# Shaping a helical minibinder against a host attachment protein

The target was a host attachment protein from the Terrabacteria group, possibly a single domain of it, and the binder was a helical miniprotein of 93 residues.

Target sequence: MKKEVGLWIDHRQAVIVTFVDRVEEIKRIVSGIEKYVAHPGITHRAHDDTTEVRRDRQDRRFDDYLSKYYAEVIAWIRDADSILIIGPGEAKGELQKQLEGQALNDRIVSVETSDRMTEGQVAAKVREYFQG

Starting design: SSLEERYEELREAVREAEELARGGDEEAREAFELLRAIFRYAERSYRRYRERRAREGMTPAVRERERDLLDFLDWLFELYEFFMRAARRSRRQ

The predicted pose of the binder on its target:
Amino acid sequence: MKKEVGLWIDHRQAVIVTFVDRVEEIKRIVSGIEKYVAHPGITHRAHDDTTEVRRDRQDRRFDDYLSKYYAEVIAWIRDADSILIIGPGEAKGELQKQLEGQALNDRIVSVETSDRMTEGQVAAKVREYFQG
Amino acid sequence: SSLEERYEELREAVREAEELARGGDEEAREAFELLRAIFRYAERSYRRYRERRAREGMTPAVRERERDLLDFLDWLFELYEFFMRAARRSRRQ
Repeated sequence: MKKEVGLWIDHRQAVIVTFVDRVEEIKRIVSGIEKYVAHPGITHRAHDDTTEVRRDRQDRRFDDYLSKYYAEVIAWIRDADSILIIGPGEAKGELQKQLEGQALNDRIVSVETSDRMTEGQVAAKVREYFQG
Repeated sequence: SSLEERYEELREAVREAEELARGGDEEAREAFELLRAIFRYAERSYRRYRERRAREGMTPAVRERERDLLDFLDWLFELYEFFMRAARRSRRQ
């Protein structure tokens, strides 16, 4: 059974459309970074890092966050025979680089720039690419 | 331009959020530093966009990148708003 996957991705969400044996499935993954920047309560911590050390730690946190987001996406698509990647900005290339690091780059059939799409538009684009 | 105006609006929000973080607890300051790191990413993306536009002009690809960057800045602005609302609530408790 051939598995074909197409996805639209930016830094906020990924819309993944999977075809197995002509059965279409749609999965949406959100980055969820809002949880880390909205704090209605107070948790007291003693933390004496300099501003430069704090900045470096936060930069690593953002990089780690993106890596985890892309890892979740990859978990859904890594067993596909063919992968179409679509997106408006830098997230598609960042995902492609992480797939390359896992020796999955030869599964990628195309990386295409596109504007924002609804889930329905993504599904139609992926369907046309693989079945049209 | 709409993108430049939105970028400047975000810079203003960053300054306001910084003031709130300075008056907040350590968790508020840590949350703000994450937001600042994301803003630094946005600054790099904005700079790369401007350099590409200067090199290539307003091609369809550059125009699509502009729209994506606008969406990213709008999303980041919303994150700053979430932070500022939470920081204001915490200070009144």

The starting design lay with its second and third helices against the target. On helix 2, Leu34, Ile38 and Tyr41 gathered around target Phe62, with Tyr41 also hydrogen bonding to the target's His11, Glu90 and Glu94. On helix 3, Phe72 rested against target His11, while Trp75 and Leu79 covered target Ile33. Salt bridges ran along the margins.

All structures and outcomes here were computed rather than measured, with each effect drawn from a comparison of predicted interfaces. Every mutant was built on the best design so far, the current lead, and judged against it.

## 1. Arg40Tyr

Arg40Tyr was predicted to be harmless but no help, and was not kept. On helix 2, the arginine had formed a salt bridge with target Asp59 while sitting close to the like charge of target Arg55. Tyrosine simply leaned against Asp59, so losing an attraction and a repulsion together may have evened out.

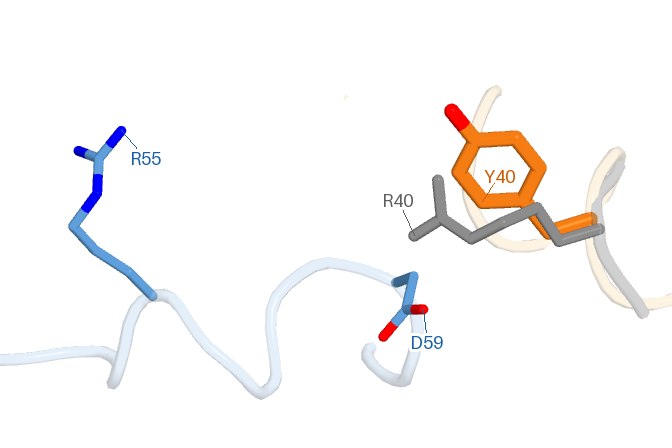
Arg40Tyr beside target Arg55 and Asp59, with the old side chain in gray, the new one in orange and target residues in blue. The close-ups each come from a single predicted structure, whose polar contacts are dashed; the text follows the consensus of the predictions, so the two can differ.

## 2. Tyr41Pro

The calculation strongly disfavored Tyr41Pro. The binder could no longer be placed reliably on the target. Proline offers neither the ring that lay against target His11 and Phe62 nor the hydroxyl available to Glu90 and Glu94, and it may also have distorted helix 2.

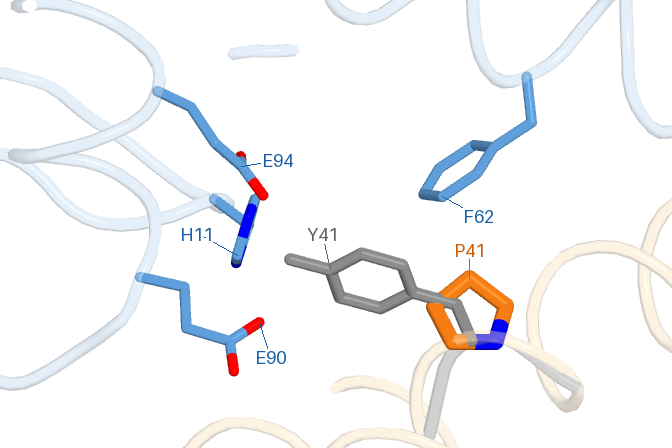
Tyr41Pro laid onto the earlier design's pose, with target His11, Phe62, Glu90 and Glu94.

## 3. Asp25Ser

Asp25Ser made no real difference to the prediction, and the current lead stood. This loop aspartate had only grazed target Ile42 and Thr43, and serine made no lasting contact, so there was probably little to lose.

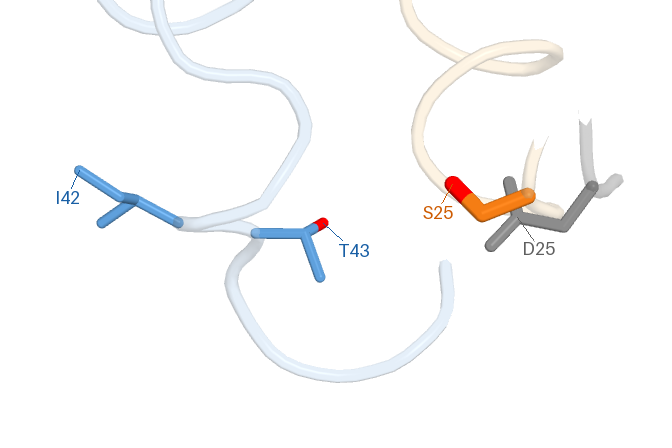
Asp25Ser near target Ile42 and Thr43.

## 4. Leu34Glu, Tyr41Trp, Arg67Glu and Leu79Met

Together, Leu34Glu, Tyr41Trp, Arg67Glu and Leu79Met were predicted to be very harmful. No dependable binding arrangement emerged. A charge replaced the leucine beside target Phe62, Tyr41 lost its hydroxyl, and the partner of target Asp115 turned from positive to negative. Methionine was a milder change against target Ile33 and Glu34, but the blame could not be apportioned.

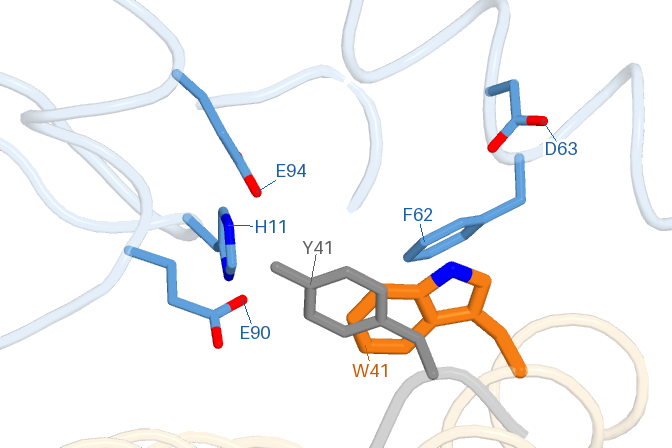
Tyr41Trp among target His11, Phe62, Asp63, Glu90 and Glu94.

## 5. Ala37Leu

Ala37Leu was predicted to weaken binding sharply. The alanine had fitted against target Gln58 and Asp59, and with leucine the complex became uncertain. Helix 2 probably approached the target too closely here to admit a large side chain.

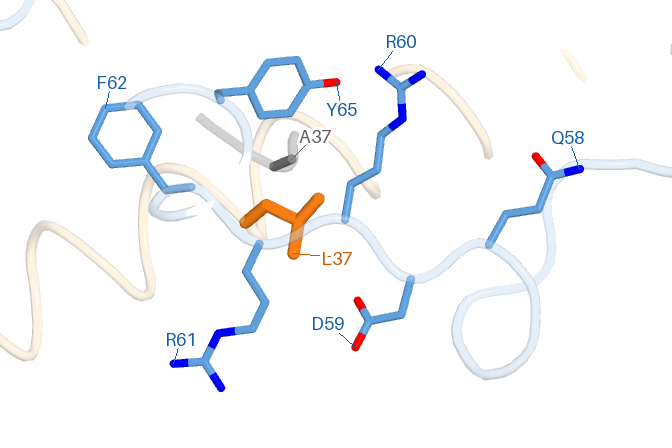
Ala37Leu facing target Gln58, Asp59, Arg60, Arg61, Phe62 and Tyr65.

## 6. Ala86Gln

The calculation favored Ala86Gln, which became the current lead. Late in helix 3, the alanine had touched target Ala38, whereas glutamine held no consistent contact, so the site itself did not explain the gain.

A small resettling of the binder may have been responsible. Its Glu30 now met target Pro40 and made a backbone hydrogen bond with target Arg61, and its Arg44 paired with target Asp63. Meanwhile, binder Leu35 and Arg40 drew away from target Val37 and Arg55, respectively.

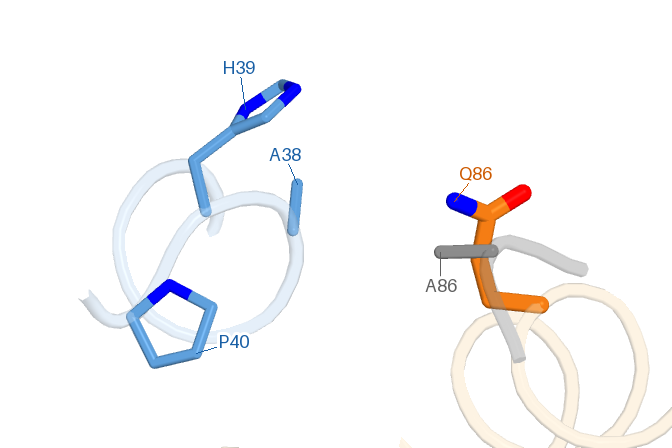
Ala86Gln near target Ala38, His39 and Pro40.

## 7. Phe72Tyr

Phe72Tyr was strongly disfavored by the calculation. In the current lead, this helix 3 ring lay against target His11 and Phe62. Tyrosine hydrogen bonded to His11 but lost Phe62, while binder Tyr41 lost its own bond to His11 and binder Glu30 let go of target Arg61. The added hydroxyl seemed to disturb a site better suited to a nonpolar ring.

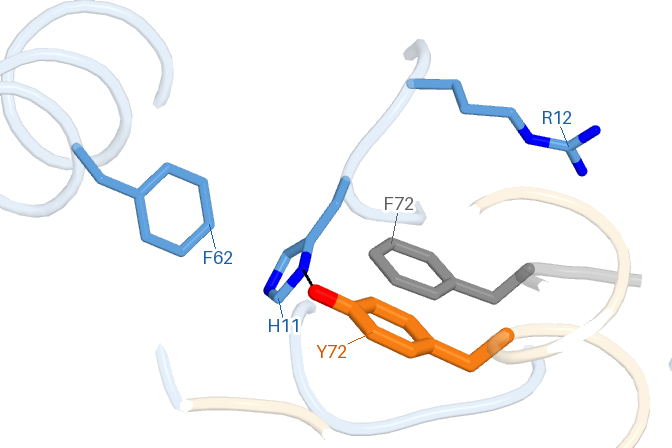
Phe72Tyr with target His11, Arg12 and Phe62.

## 8. Glu30Arg, Tyr41Glu, Arg67Lys and Asp71Asn

Combining Glu30Arg, Tyr41Glu, Arg67Lys and Asp71Asn was predicted to weaken binding greatly. The binder's position became unreliable. In the earlier pose, Arg30 would face target Arg61 and Glu41 would face target Glu90 and Glu94, both plausible repulsions. Asn71 gave up the charge that paired with target Arg116, though Lys67 retained one suited to target Asp115. No mutation was isolated as the cause.

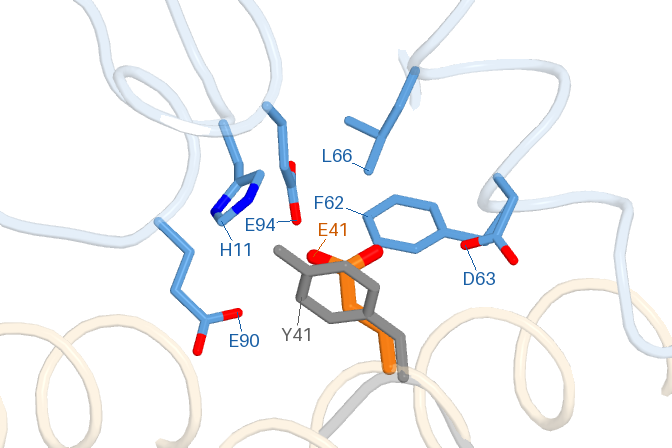
Tyr41Glu laid onto the earlier design's pose, with target His11, Phe62, Asp63, Leu66, Glu90 and Glu94.

## 9. Arg44Tyr

Arg44Tyr was predicted to be very harmful. The arginine had reached from helix 2 to form a salt bridge with target Asp63, and the mutant had no well-defined pose. Either the lost charge or the rigid ring could have been responsible.

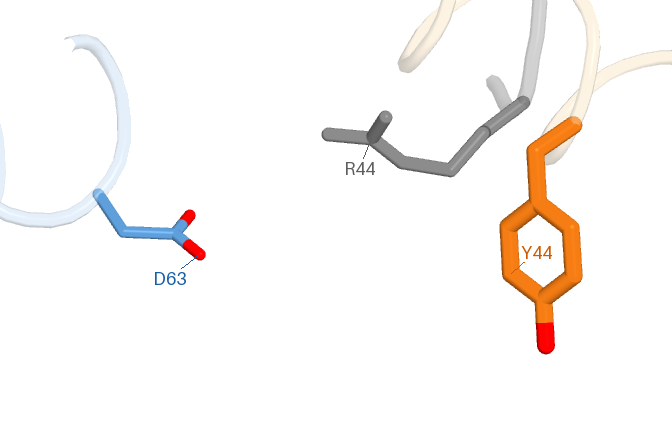
Arg44Tyr opposite target Asp63.

## 10. Ala37Met

The calculation came out heavily against Ala37Met. Where alanine had nestled against target Asp59, methionine left the docking uncertain, just as leucine had. Since a flexible, unbranched chain did not rescue the fit, bulk looked like the shared problem.

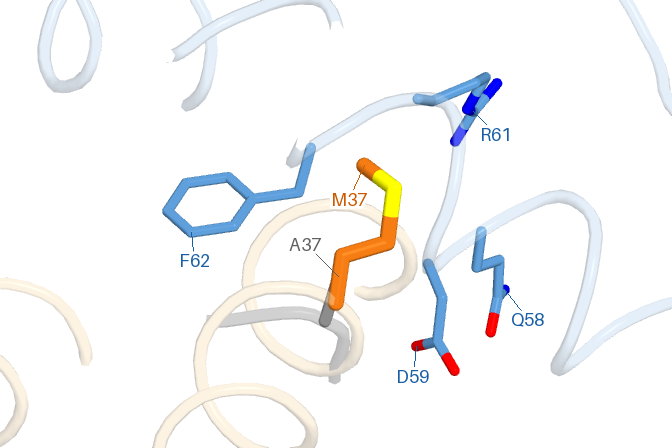
Ala37Met facing target Gln58, Asp59, Arg61 and Phe62.

## 11. Glu26Asp, Glu27Tyr, Glu30Asp and Phe82Ala

Glu26Asp, Glu27Tyr, Glu30Asp and Phe82Ala were predicted to be neutral as a set and were not carried forward. Tyr27 stayed against target Pro40, and Asp30 preserved the salt bridge to target Arg61 while losing the glutamate's other contacts. Asp26 withdrew from target Ile42, and Ala82 from target Val37 and Ala38. These outer positions appeared tolerant, although gains and losses could have cancelled.

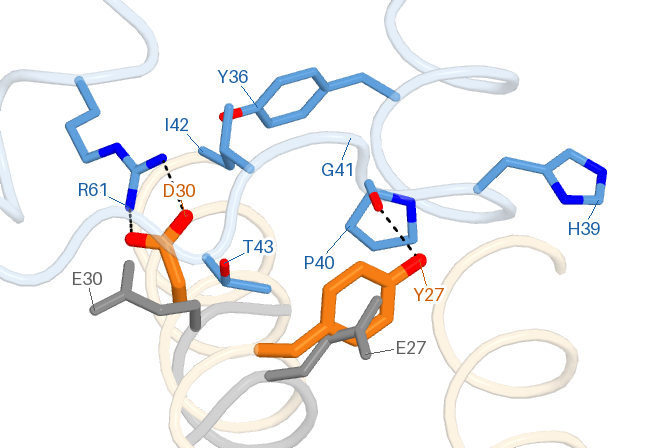
Glu30Asp and Glu27Tyr with target Tyr36, His39, Pro40, Gly41, Ile42, Thr43 and Arg61.

## 12. Ala31Glu, Arg48Lys, Asp71Phe and Phe82Leu

The mutant carrying Ala31Glu, Arg48Lys, Asp71Phe and Phe82Leu was strongly disfavored by the calculation. Glu31 added target Ala38 to the existing Pro40 contact, but Lys48 failed to keep the salt bridge to target Glu90, and Leu82 left target Val37 and Ala38. Phe71 lost a backbone hydrogen bond with target Arg12 and a salt bridge to Arg116, only brushing Asp10 and Arg116. The missing polar links may have mattered, though none was tested alone.

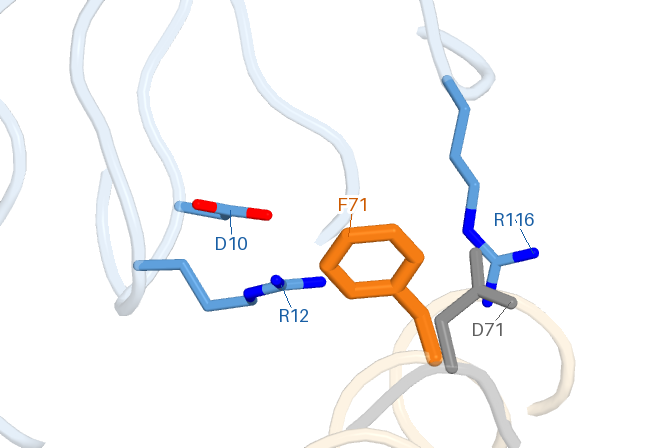
Asp71Phe near target Asp10, Arg12 and Arg116.

## 13. Leu34Lys

Leu34Lys was predicted to weaken binding substantially. In the current lead, leucine sat among the target's Ile33, Tyr36, Val37, Arg61 and Tyr65. Lysine stayed with Tyr36 and Val37 and hydrogen bonded to the target backbone at Tyr36 and His39, but abandoned the rest. Those bonds apparently could not repay the cost of putting a charge in a largely hydrophobic pocket.

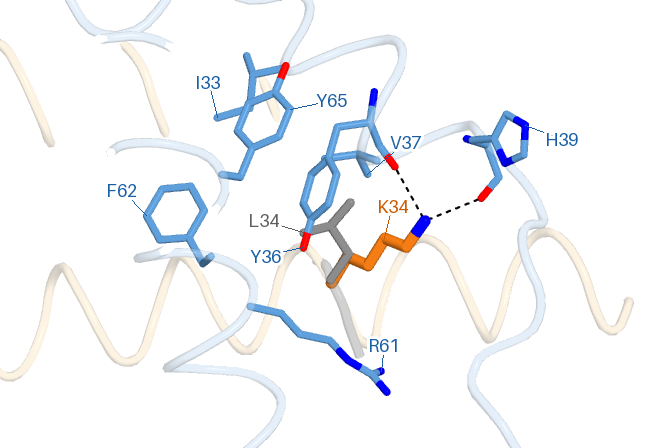
Leu34Lys among target Ile33, Tyr36, Val37, His39, Arg61, Phe62 and Tyr65.

## 14. Ala37Ser

Ala37Ser was predicted to strengthen binding and became the current lead. Serine kept the contact with target Asp59, added Arg61 and hydrogen bonded to the backbone of Phe62. It was probably small enough for the space that leucine and methionine overfilled, while supplying a hydroxyl where the target offered a partner. Elsewhere, binder Glu30 bonded to target Thr43, and binder Leu35 returned to target Val37.

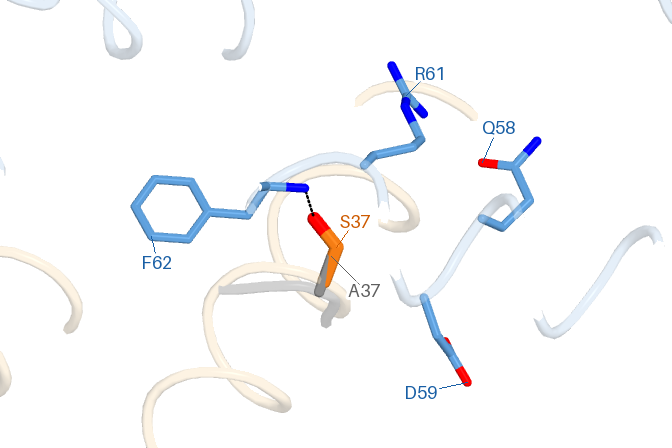
Ala37Ser facing target Gln58, Asp59, Arg61 and Phe62.

## 15. Phe72Lys

The calculation disfavored Phe72Lys. Lysine gained a hydrogen bond to target His11 and a salt bridge to Glu90, but surrendered the ring's packing against His11 and Phe62. Binder Asp68 also ended up near the like charge of target Glu90. As with tyrosine, new polar bonds seemed a poor exchange for the Phe62 contact.

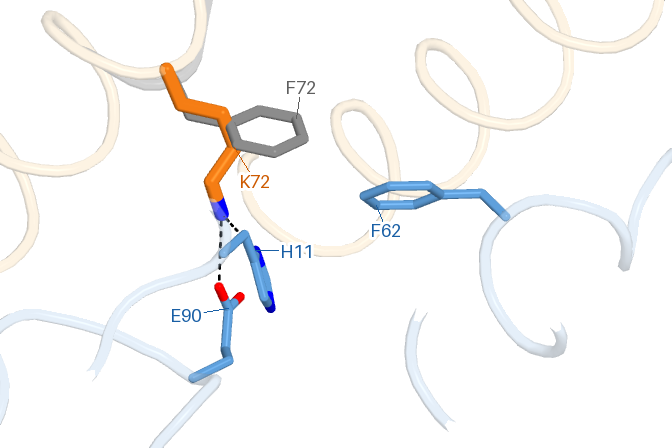
Phe72Lys with target His11, Phe62 and Glu90.

## 16. Glu26Pro

Glu26Pro left the prediction essentially unchanged and was set aside. By now neither residue engaged the target consistently, although binder Glu30 lost its bond to target Thr43 and binder Tyr41 its packing against target Glu94. Proline was probably tolerated because the first turn of a helix does not need its backbone amide hydrogen.

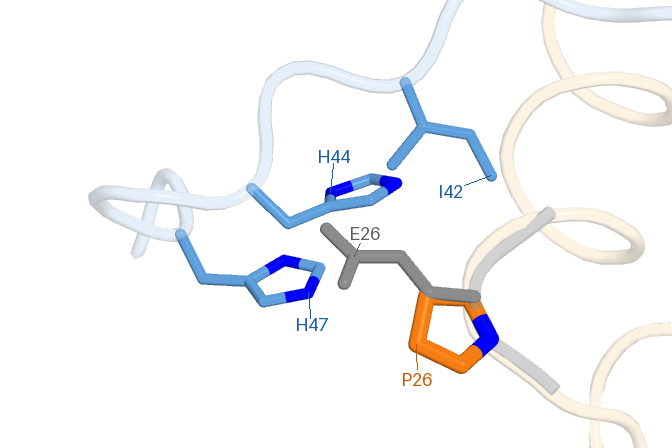
Glu26Pro near target Ile42, His44 and His47.

## 17. Glu27Pro, Glu33Leu, Ser45Gln and Phe82Leu

Glu27Pro, Glu33Leu, Ser45Gln and Phe82Leu were together predicted to be helpful, and all entered the current lead. Pro27 lay against target Pro40 and Gly41, and Leu33 settled onto target Gln58 and Arg61, which glutamate had only skimmed. Gln45 lost the serine's hydrogen bond to target Glu90, while Leu82 kept target Val37 and traded Ala38 for Glu34.

Nearby, binder Leu34 shifted from target Ile33 to Phe62, and binder Trp75 and Leu79 gained target His11 and Ile33, respectively. Better nonpolar packing may explain the gain, but no single mutation could be credited.

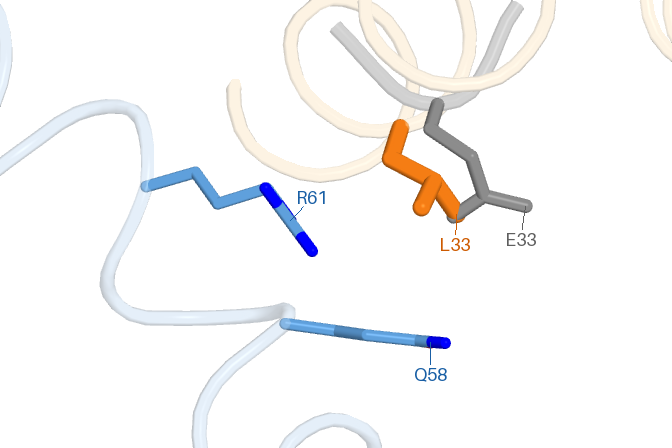
Glu33Leu against target Gln58 and Arg61.

## 18. Pro27Tyr

Pro27Tyr was predicted to be harmful, so proline stayed. Tyrosine retained target Pro40 and Gly41 and reached Ile42 as well, but binder Leu33 lost target Arg61, and binder Leu34 lost target Phe62 and Tyr65, returning to Ile33. The ring may have nudged helix 2 out of its better seating. Tyrosine had seemed tolerable in mutant 11, but there it replaced glutamate alongside other mutations.

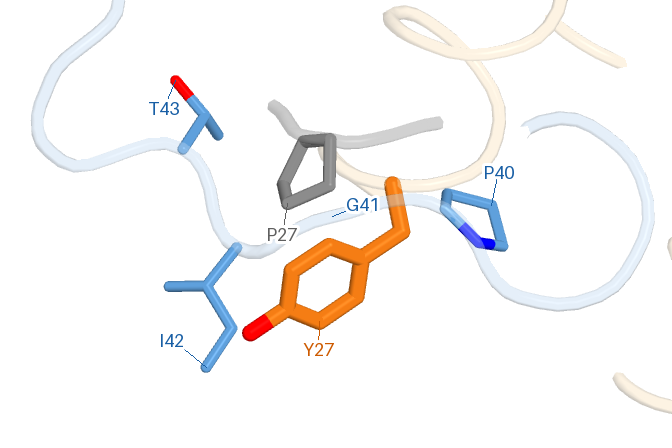
Pro27Tyr with target Pro40, Gly41, Ile42 and Thr43.

## The final design

The best design overall was mutant 17, carrying Glu27Pro, Glu33Leu, Ala37Ser, Ser45Gln, Phe82Leu and Ala86Gln. The calculation favored it far above the start and modelled its interface with confidence.

Final sequence: SSLEERYEELREAVREAEELARGGDEPAREAFLLLRSIFRYAERQYRRYRERRAREGMTPAVRERERDLLDFLDWLFELYELFMRQARRSRRQ

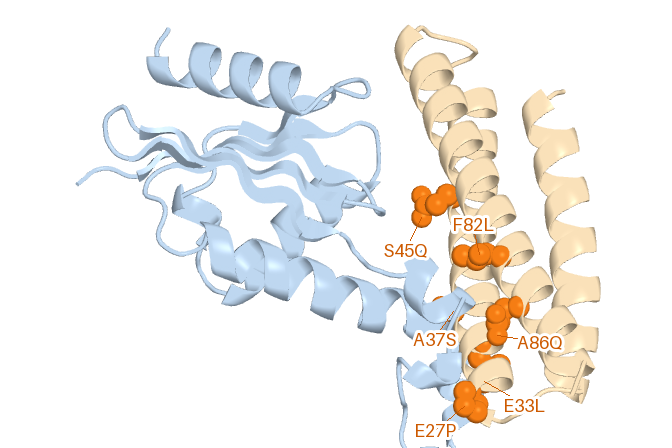
The whole final complex, with the target in pale blue, the binder in pale orange and side chains that differ from the start as orange spheres.

## What this target wants

The predictions favored a hydrophobic center around target Phe62, made from binder Leu34, Ile38, Tyr41 and Phe72. Position 34 preferred leucine to a charge, and 72 preferred phenylalanine to either polar replacement. Tyr41 supplied both a ring and a hydrogen bond to target Glu94, and every mutant lacking it fared badly, though only proline was tried alone. Position 37 needed to be small, with serine best of those tried.

Around this center, the favored design placed Trp75 and Leu79 over target Ile33, Pro27 against target Pro40, and Leu33 against target Arg61. Binder Glu30, Arg40 and Arg65 complemented target Arg61, Asp59 and Glu90, respectively. Arginine was also preferred to tyrosine at 44, although its salt bridge was not among the final contacts. Binder positions 25 and 26 appeared permissive.

The predictions argued against bulk at binder position 37, proline at 41, tyrosine in place of Pro27, and trading central nonpolar packing for extra hydrogen bonds or salt bridges.